The starting design is a nanobody modelled against a mycobacterial protein that contains the fourth winged-helix domain of elongation factor SelB.

Target sequence: MPQRLERHARRDVVLARPLPARVDKAVRAIEEWLAAEPFRAPEAAELADLKLGPRELAAAVRAGRLARIADGVVLGPDAFDRAADVLAKLPQPFTVSEARRALGTTRRVAVPLLERLDDRRVTRRAGDGTRTMV

Starting nanobody: QVQLVESGGGLVQAGGSLRLSCAASGSIFRIDAMGWYRQAPGKQRELVAAIESGGYIEYADSVKGRFTLSRDNAKNTVYLQMNSLKPEDTAVYYCNVDGGGDYWGQGTQVTVSS

Predicted structure:
């Protein structure tokens, strides 16, 4: 039996689910912002002004348009690669503050970003909390 | 080795105030930043406030206007004045020092009852 049961959707739309037009427009505004400042994650008020609540952000992440770094912290999907390029230029090992300054960002962003890079084995955290590129 | 001594937590009614302090001691090579994070049960740890060596202070949006971070450089101590406390501020508060490494206190409980 061919499966049309859940089918309005061609949920089988292959790569990324299209975003609703309103959400797509809001996400494009964020994409433009992040093109200029790749590590400046929108603050809660900025997301609210764009009417991007948790549901809309989750949709954008599923669509591959944004990456979730932590609760309420989103960057572009290339943020990890961009961060790795920046951090590789630092003297090794480096601290959180050194990474924050090199990325041009805040601790709200830098700390969870580094934790995600550790999880991906892009960075390695020593017992004293300093990090080295892997 | 750096030791962090936290104090000032406790139980307080909504609308009340508390003042946390954290003193860093030991083999302190340099301090790039000092501040506070908090973690409520079942939630991720989040920044509350941090002060950079240059004096810039970063606050979480949820605490701006209610919390004030200050620093005594001579004592390597930061203070967090928490006013207009809400039940949502209930968490374990951790001192954090970035100083040639990343150091965390053991945490102090803050409980805000309604």
């Amino acid at each position: 039996m061919p499966q049309r049961l859940e089918r309005h959707a061609r949920r089988d739309v292959v790569l990324a689910r299209p975003l609703p037009a309103r959400v797509d427009k809001a996400v494009r505004a964020i994409e433009e912002w992040l093109a200029a400042e790749p590590f400046r994650a929108p603050e809660a008020a900025e997301l609210a002004d764009l009417k991007l609540g948790p549901r809309e952000l989750a949709a954008a992440v599923r669509a591959g348009r944004l990456a979730r770094i932590a609760d309420g912290v989103v960057l572009g999907p290339d943020a990890f690669d961009r961060a790795a390029d920046v951090l590789a230029k630092l003297p090794q090992p480096f601290t959180v503050s050194e990474a924050r300054r090199a990325l041009g960002t805040t601790r709200r962003v830098a700390v969870p970003l580094l934790e995600r890079l550790d999880d991906r084995r892009v960075t390695r955290r020593a017992g004293d909390g300093t990090r080295t590129m892997v | 080795q750096v030791q962090l001594v936290e104090s000032g937590g406790g139980l307080v009614q909504a609308g009340g105030s508390l003042r946390l302090s954290c003193a860093a001691s030991g083999s302190i090579f340099r301090i790039d930043a000092m501040g506070w994070y908090r973690q409520a049960p079942g939630k991720q740890r989040e920044l509350v406030a941090a002060i950079e060596s240059g004096g810039y202070i970063e606050y979480a949006d949820s605490v701006k206007g209610r919390f004030t971070l200050s620093r005594d450089n001579a004592k390597n101590t930061v203070y967090l004045q928490m006013n207009s406390l809400k039940p949502e501020d209930t968490a374990v508060y951790y001192c954090n020092v970035d100083g040639g490494g990343d150091y965390w206190g053991q945490g102090t409980q803050v409980t805000v009852s309604s």

Residues are numbered sequentially along each chain, not by an antibody scheme. All structures and effects described here are computed predictions, judged at the binding interface, and none is measured.

The nanobody sits largely on charged partners. In CDR2, its Glu52 forms salt bridges with target Arg100 and Arg107, while its Glu58 hydrogen-bonds to target Thr106 and the backbone of Arg107 and Arg108. In CDR3, Asp98 engages target Ser97 and Arg107, and Asp102 pairs with target Arg125. In CDR1, Asp32 rests on target Ser97 and Arg30 pairs with target Glu98.

## Position 101

What does lysine in place of Gly101 do in CDR3?

The mutant ranks far worse than the starting design. Glycine grazes target Thr95, Asp128 and Thr130, whereas with lysine the nanobody cannot be placed reliably. There may be little room for a side chain here.

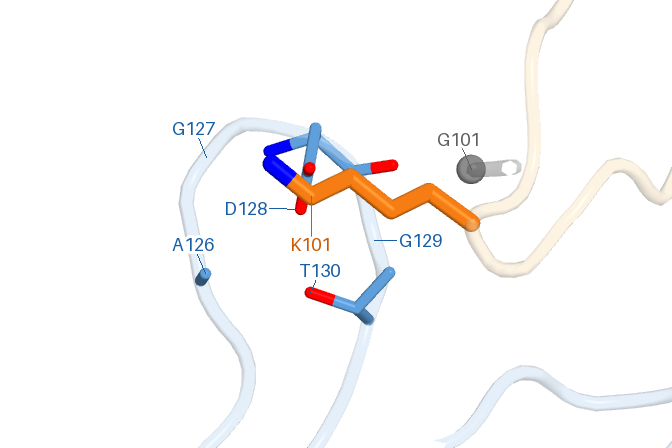
Lysine (orange) in place of Gly101 (gray) is laid onto the earlier pose, beside target residues Ala126 to Thr130 (blue). Each close-up shows one of several predicted models, with close polar atoms joined by dashes; the text counts only contacts that most of the models share.

## Positions 29 and 100

How does the nanobody fare with serine in place of both Phe29 and Gly100?

It ranks better and becomes the current lead, carrying both serines forward. Position 29 in CDR1 has no stable target contact either way. Ser100 in CDR3 brushes target Asp128 and Thr130 much as glycine does, and binder Asp98 gains packing against target Val96. Neither substitution can be credited alone.

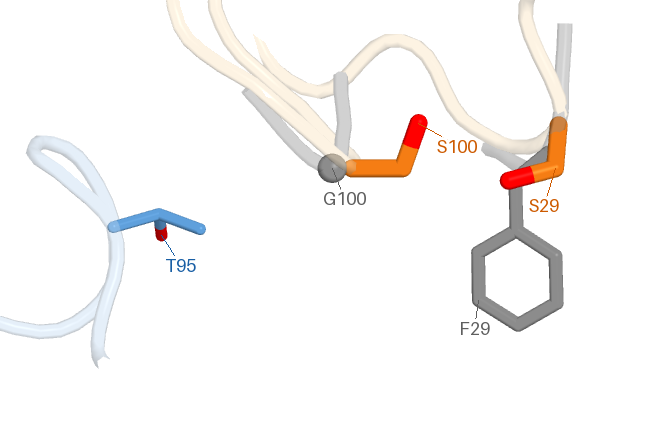
The mutant with serine in place of Gly100 and Phe29 is shown near target Thr95.

## Positions 58 and 100

What follows from arginine in place of Glu58, together with tyrosine in place of Ser100?

The pair is predicted to diminish binding relative to the current lead. The nanobody adopts a different pose: position 58 leaves the target's Thr106 to Arg108 stretch for Glu98 and the backbone of Pro93, while binder Tyr100 lies against target Arg107. The new contacts apparently do not make up for the old.

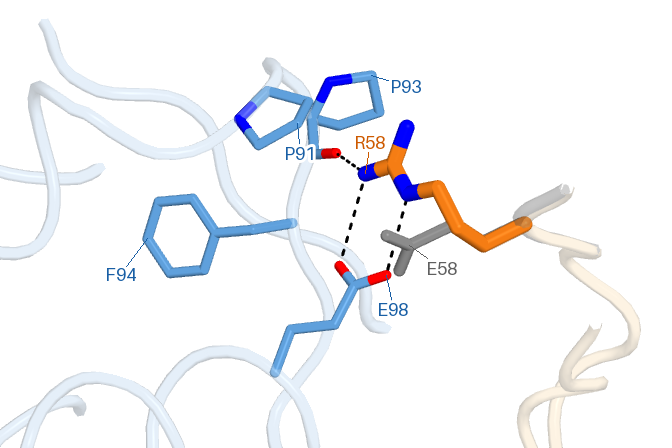
Arginine in place of Glu58 appears near target Pro93, Phe94 and Glu98, with the old binder laid onto the new pose.

## Position 101

How does asparagine in place of Gly101 compare with the current lead?

This mutant is expected to be a much weaker binder. Asparagine turns a glancing contact with target Asp128 into a hydrogen bond, but neighbouring binder Asp102 loses its salt bridge to target Arg125. Together with the lysine result, this suggests that the loop needs glycine's small size or flexibility.

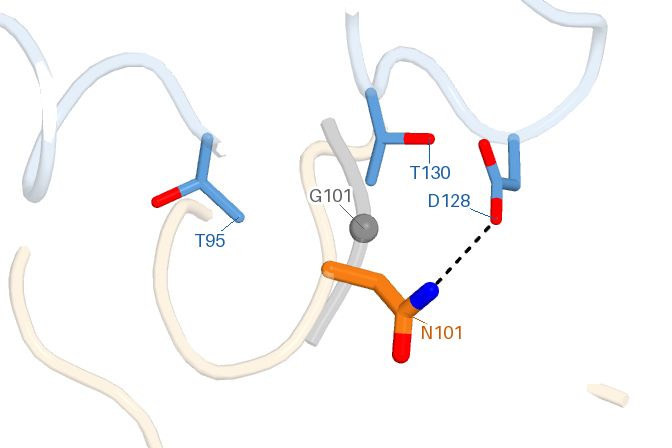
Asparagine in place of Gly101 is shown with target Thr95, Asp128 and Thr130.

## Position 102

What is the effect of glutamate in place of Asp102?

The mutant ranks far worse. Both acids pair with target Arg125, form a backbone hydrogen bond with Asp128 and rest on Gly129, so the contacts do not explain the drop.

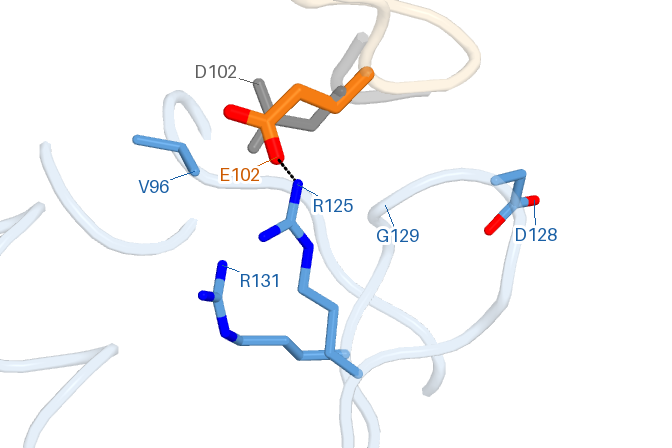
Glutamate in place of Asp102 is shown with target Arg125, Asp128 and Gly129.

## Position 98

What happens with phenylalanine in place of Asp98?

The substitution is predicted to diminish binding sharply. Aspartate hydrogen-bonds to target Ser97 and the backbone of Val96 and Ser97, and pairs with Arg107. A bulky, nonpolar ring can supply none of these bonds, which may be why no convincing pose emerges.

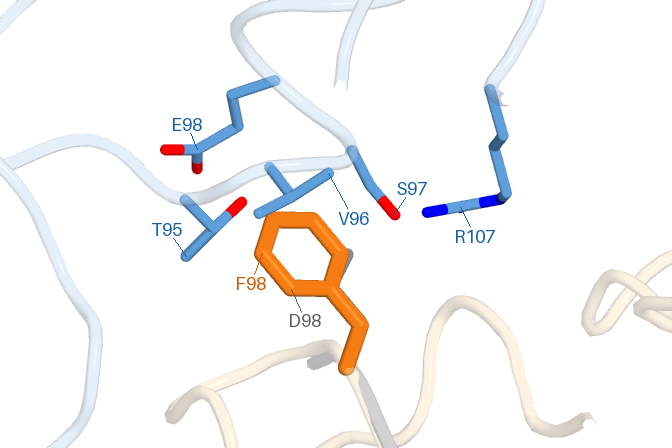
Phenylalanine in place of Asp98 is laid onto the earlier pose, near target Val96, Ser97 and Arg107.

## Positions 58 and 103

Where does a mutant with arginine in place of both Glu58 and Tyr103 rank?

It ranks far worse than the current lead. Its pose is uncertain, leaving no clear counterpart to Glu58's hydrogen bonds or Tyr103's packing on target Asp128. Repulsion between binder Arg58 and target Arg107 and Arg108 is plausible, but either substitution could contribute.

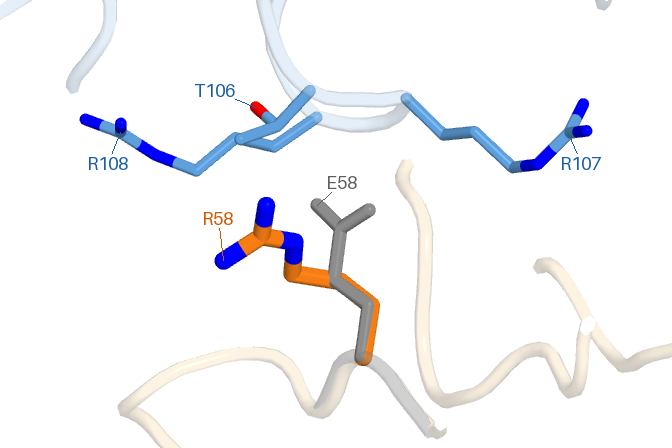
Arginine in place of Glu58 is laid onto the earlier pose, beside target Thr106, Arg107 and Arg108.

## Position 58

What does tryptophan in place of Glu58 do?

It is expected to make a much weaker binder. Glutamate hydrogen-bonds along the target's Thr106 to Arg108 stretch, while the mutant finds no dependable pose. A carboxylate is well suited to accepting bonds from backbone amides and a threonine hydroxyl, a role that the large indole ring probably cannot fill.

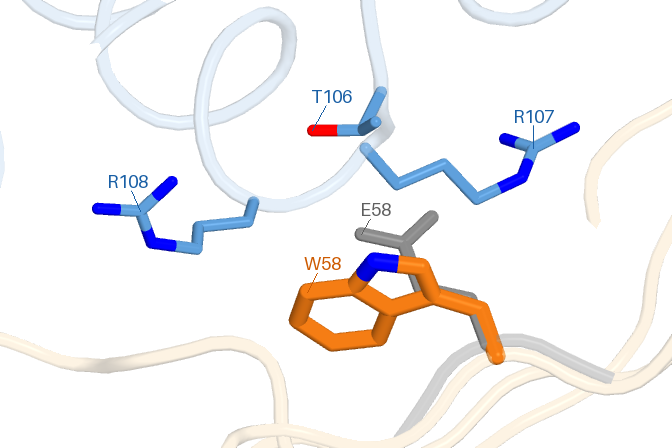
Tryptophan in place of Glu58 is laid onto the earlier pose, beside target Thr106, Arg107 and Arg108.

## Position 56

How does isoleucine in place of Tyr56 fare in CDR2?

The mutant ranks about the same, and the current lead stays. Neither side chain makes a lasting contact with the target, which fits the unchanged ranking.

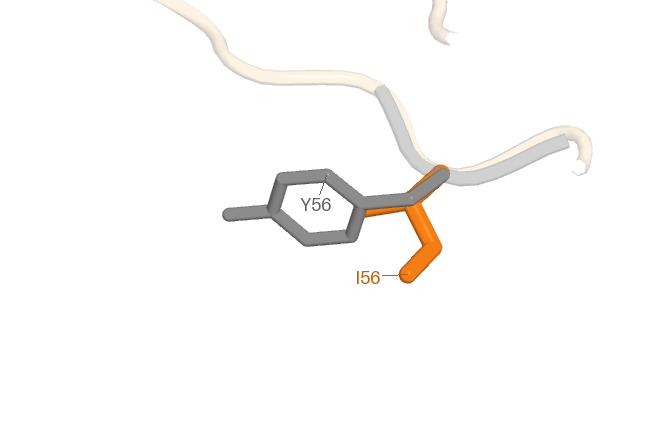
Isoleucine in place of Tyr56 is shown, with no target residue close enough to draw.

## Position 52

What comes of tyrosine in place of Glu52?

The substitution is predicted to diminish binding. A salt bridge to target Arg100 gives way to packing on Arg100 and Arg107 and a hydrogen bond to the Arg107 backbone. Binder Ala33, Tyr37 and Asn96 also gain contacts with target Arg107, though binder Glu58 stops packing against it. The charge pair seems to be worth more than these additions.

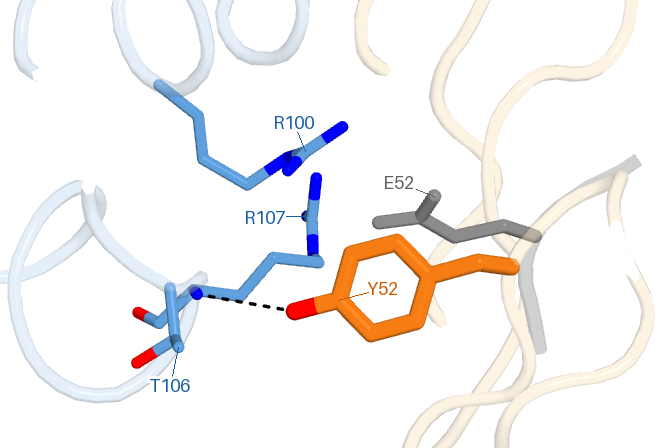
Tyrosine in place of Glu52 is shown with target Arg100, Thr106 and Arg107.

## Position 32

How does glutamine in place of Asp32 affect the design?

The mutant ranks far worse. Aspartate lies against target Ser97, while with glutamine the complex cannot be modelled with confidence. Added length or lost charge could matter, but that modest contact does not explain so large an effect.

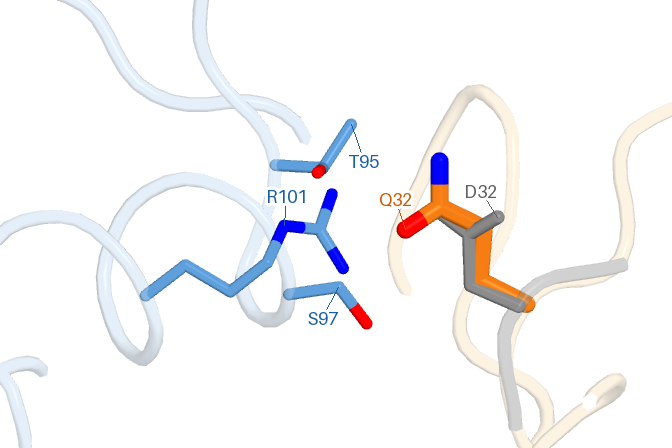
Glutamine in place of Asp32 is laid onto the earlier pose, near target Thr95, Ser97 and Arg101.

## Position 52

What happens with glutamine in place of Glu52?

This mutant is expected to be a far weaker binder. The salt bridge to target Arg100 becomes a hydrogen bond, and binder Asp102 loses its pairing with target Arg125. Glutamine keeps roughly the same shape, so this result, like the tyrosine one, points to the value of negative charge here.

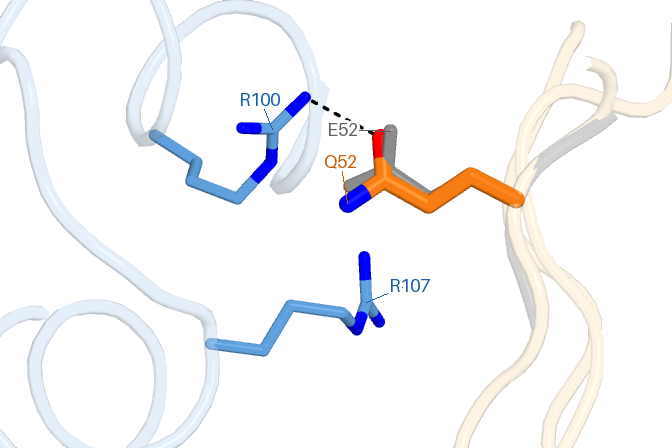
Glutamine in place of Glu52 is shown with target Arg100 and Arg107.

## Position 102

What does phenylalanine in place of Asp102 do?

It is predicted to boost binding, and the mutant becomes the current lead. Aspartate's contacts with target Arg125, Asp128 and Gly129 give way to a light touch on Val111, while binder Asp32 gains a hydrogen bond to target Ser97. The ring may suit the nonpolar surface there, though so slight a contact hardly explains the gain.

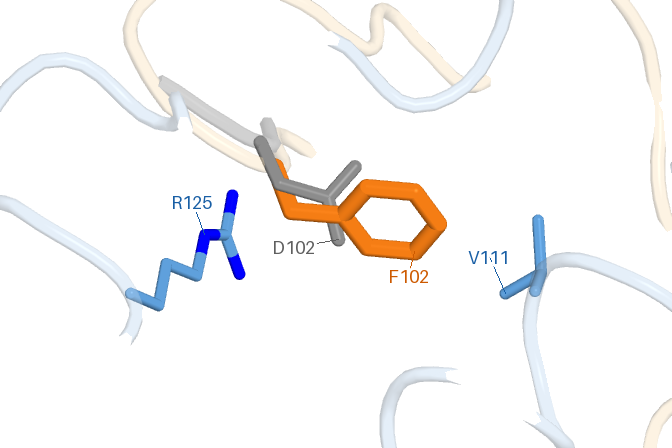
Phenylalanine in place of Asp102 appears near target Val111 and Arg125, with the old binder laid onto the new pose.

## Position 56

How does serine in place of Tyr56 compare?

The mutant ranks better and takes over as the current lead. Neither residue holds a steady contact with the target, and binder Asp32 loses its new hydrogen bond to target Ser97, so the contacts leave the improvement unexplained.

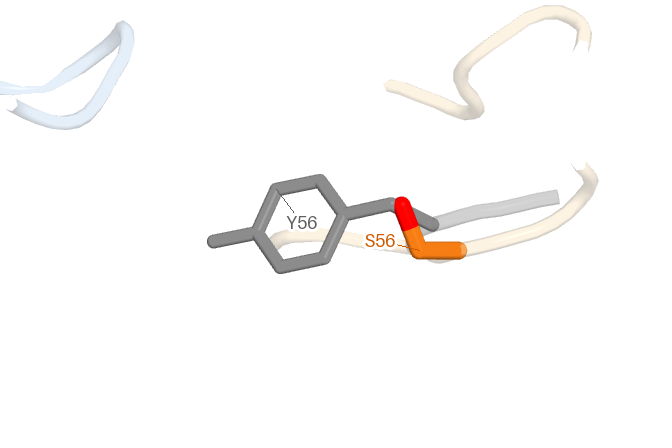
Serine in place of Tyr56 is shown with the old binder laid onto the new pose and no target residue near enough to draw.

## Positions 58 and 103

What follows from tyrosine in place of Glu58, along with glutamate in place of Tyr103?

The pair is predicted to diminish binding greatly. No reliable pose is found. In the current lead, Tyr103 only skims target Asp128 while Glu58 keeps its hydrogen bonds, so losing Glu58 is the likelier cause, although this mutant cannot separate the two.

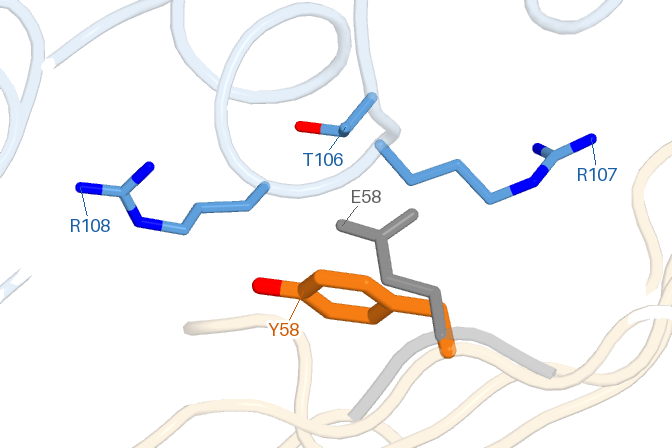
Tyrosine in place of Glu58 is laid onto the earlier pose, beside target Thr106, Arg107 and Arg108.

## Positions 29 and 102

What is the effect of phenylalanine in place of Ser29 and aspartate in place of Phe102, restoring two starting residues?

The mutant ranks far worse. In the current lead, Phe102 nestles against target Val96, Val111 and Gly129, with a backbone hydrogen bond to Asp128. Aspartate keeps the latter two contacts but loses both valines. Binder Asp98 also stops packing on target Arg107, although binder Arg30 gains a salt bridge to target Glu98. Position 29 still has no stable contact, so lost nonpolar packing is a plausible cause, but it is not isolated.

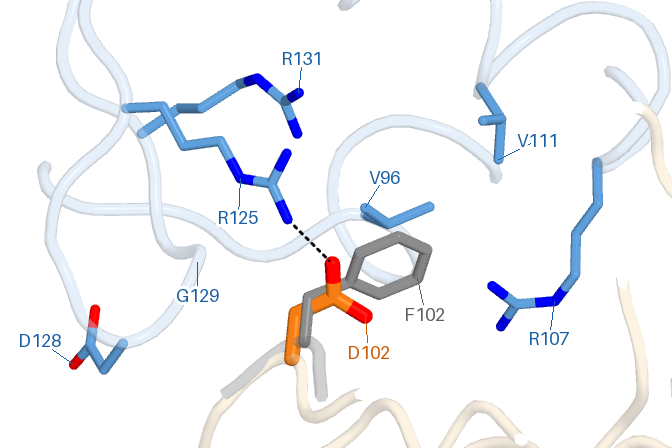
Aspartate in place of Phe102 is shown with target Val96, Val111, Asp128 and Gly129.

## What the target wants

The best design overall has serine in place of Phe29, Tyr56 and Gly100, and phenylalanine in place of Asp102. It ranks far better than the start, and its interface is predicted with confidence.

Final nanobody: QVQLVESGGGLVQAGGSLRLSCAASGSISRIDAMGWYRQAPGKQRELVAAIESGGSIEYADSVKGRFTLSRDNAKNTVYLQMNSLKPEDTAVYYCNVDGSGFYWGQGTQVTVSS

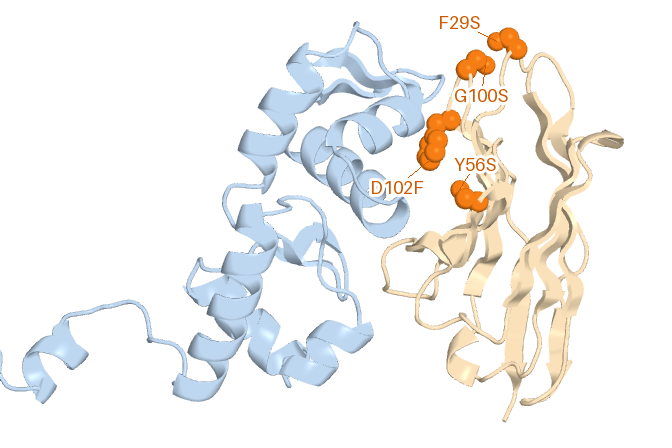
The final complex shows the target in pale blue and the binder in pale orange, with side chains that differ from the start as orange spheres.

The predictions favor acidic binder residues around the target's arginines: Glu52 to pair with Arg100 and Arg107, Glu58 to hydrogen-bond along Thr106 to Arg108, and Asp98 to engage Ser97 and Arg107. They also favor keeping Asp32 against target Ser97 and glycine at 101, followed by a nonpolar phenylalanine at 102 against target Val96 and Val111. Framework residues add modelled support, including Tyr37 on target Val111, Leu47 on target Arg107 and Arg108, and Lys64 paired with target Glu43. The three serines accompany better rankings without a clear role in contact.

The predictions argue against neutralizing Glu52, putting bulky or positive residues at 58, placing an aromatic ring at 98, adding a side chain at 101, and even mild-looking swaps to glutamine at 32 or glutamate at 102.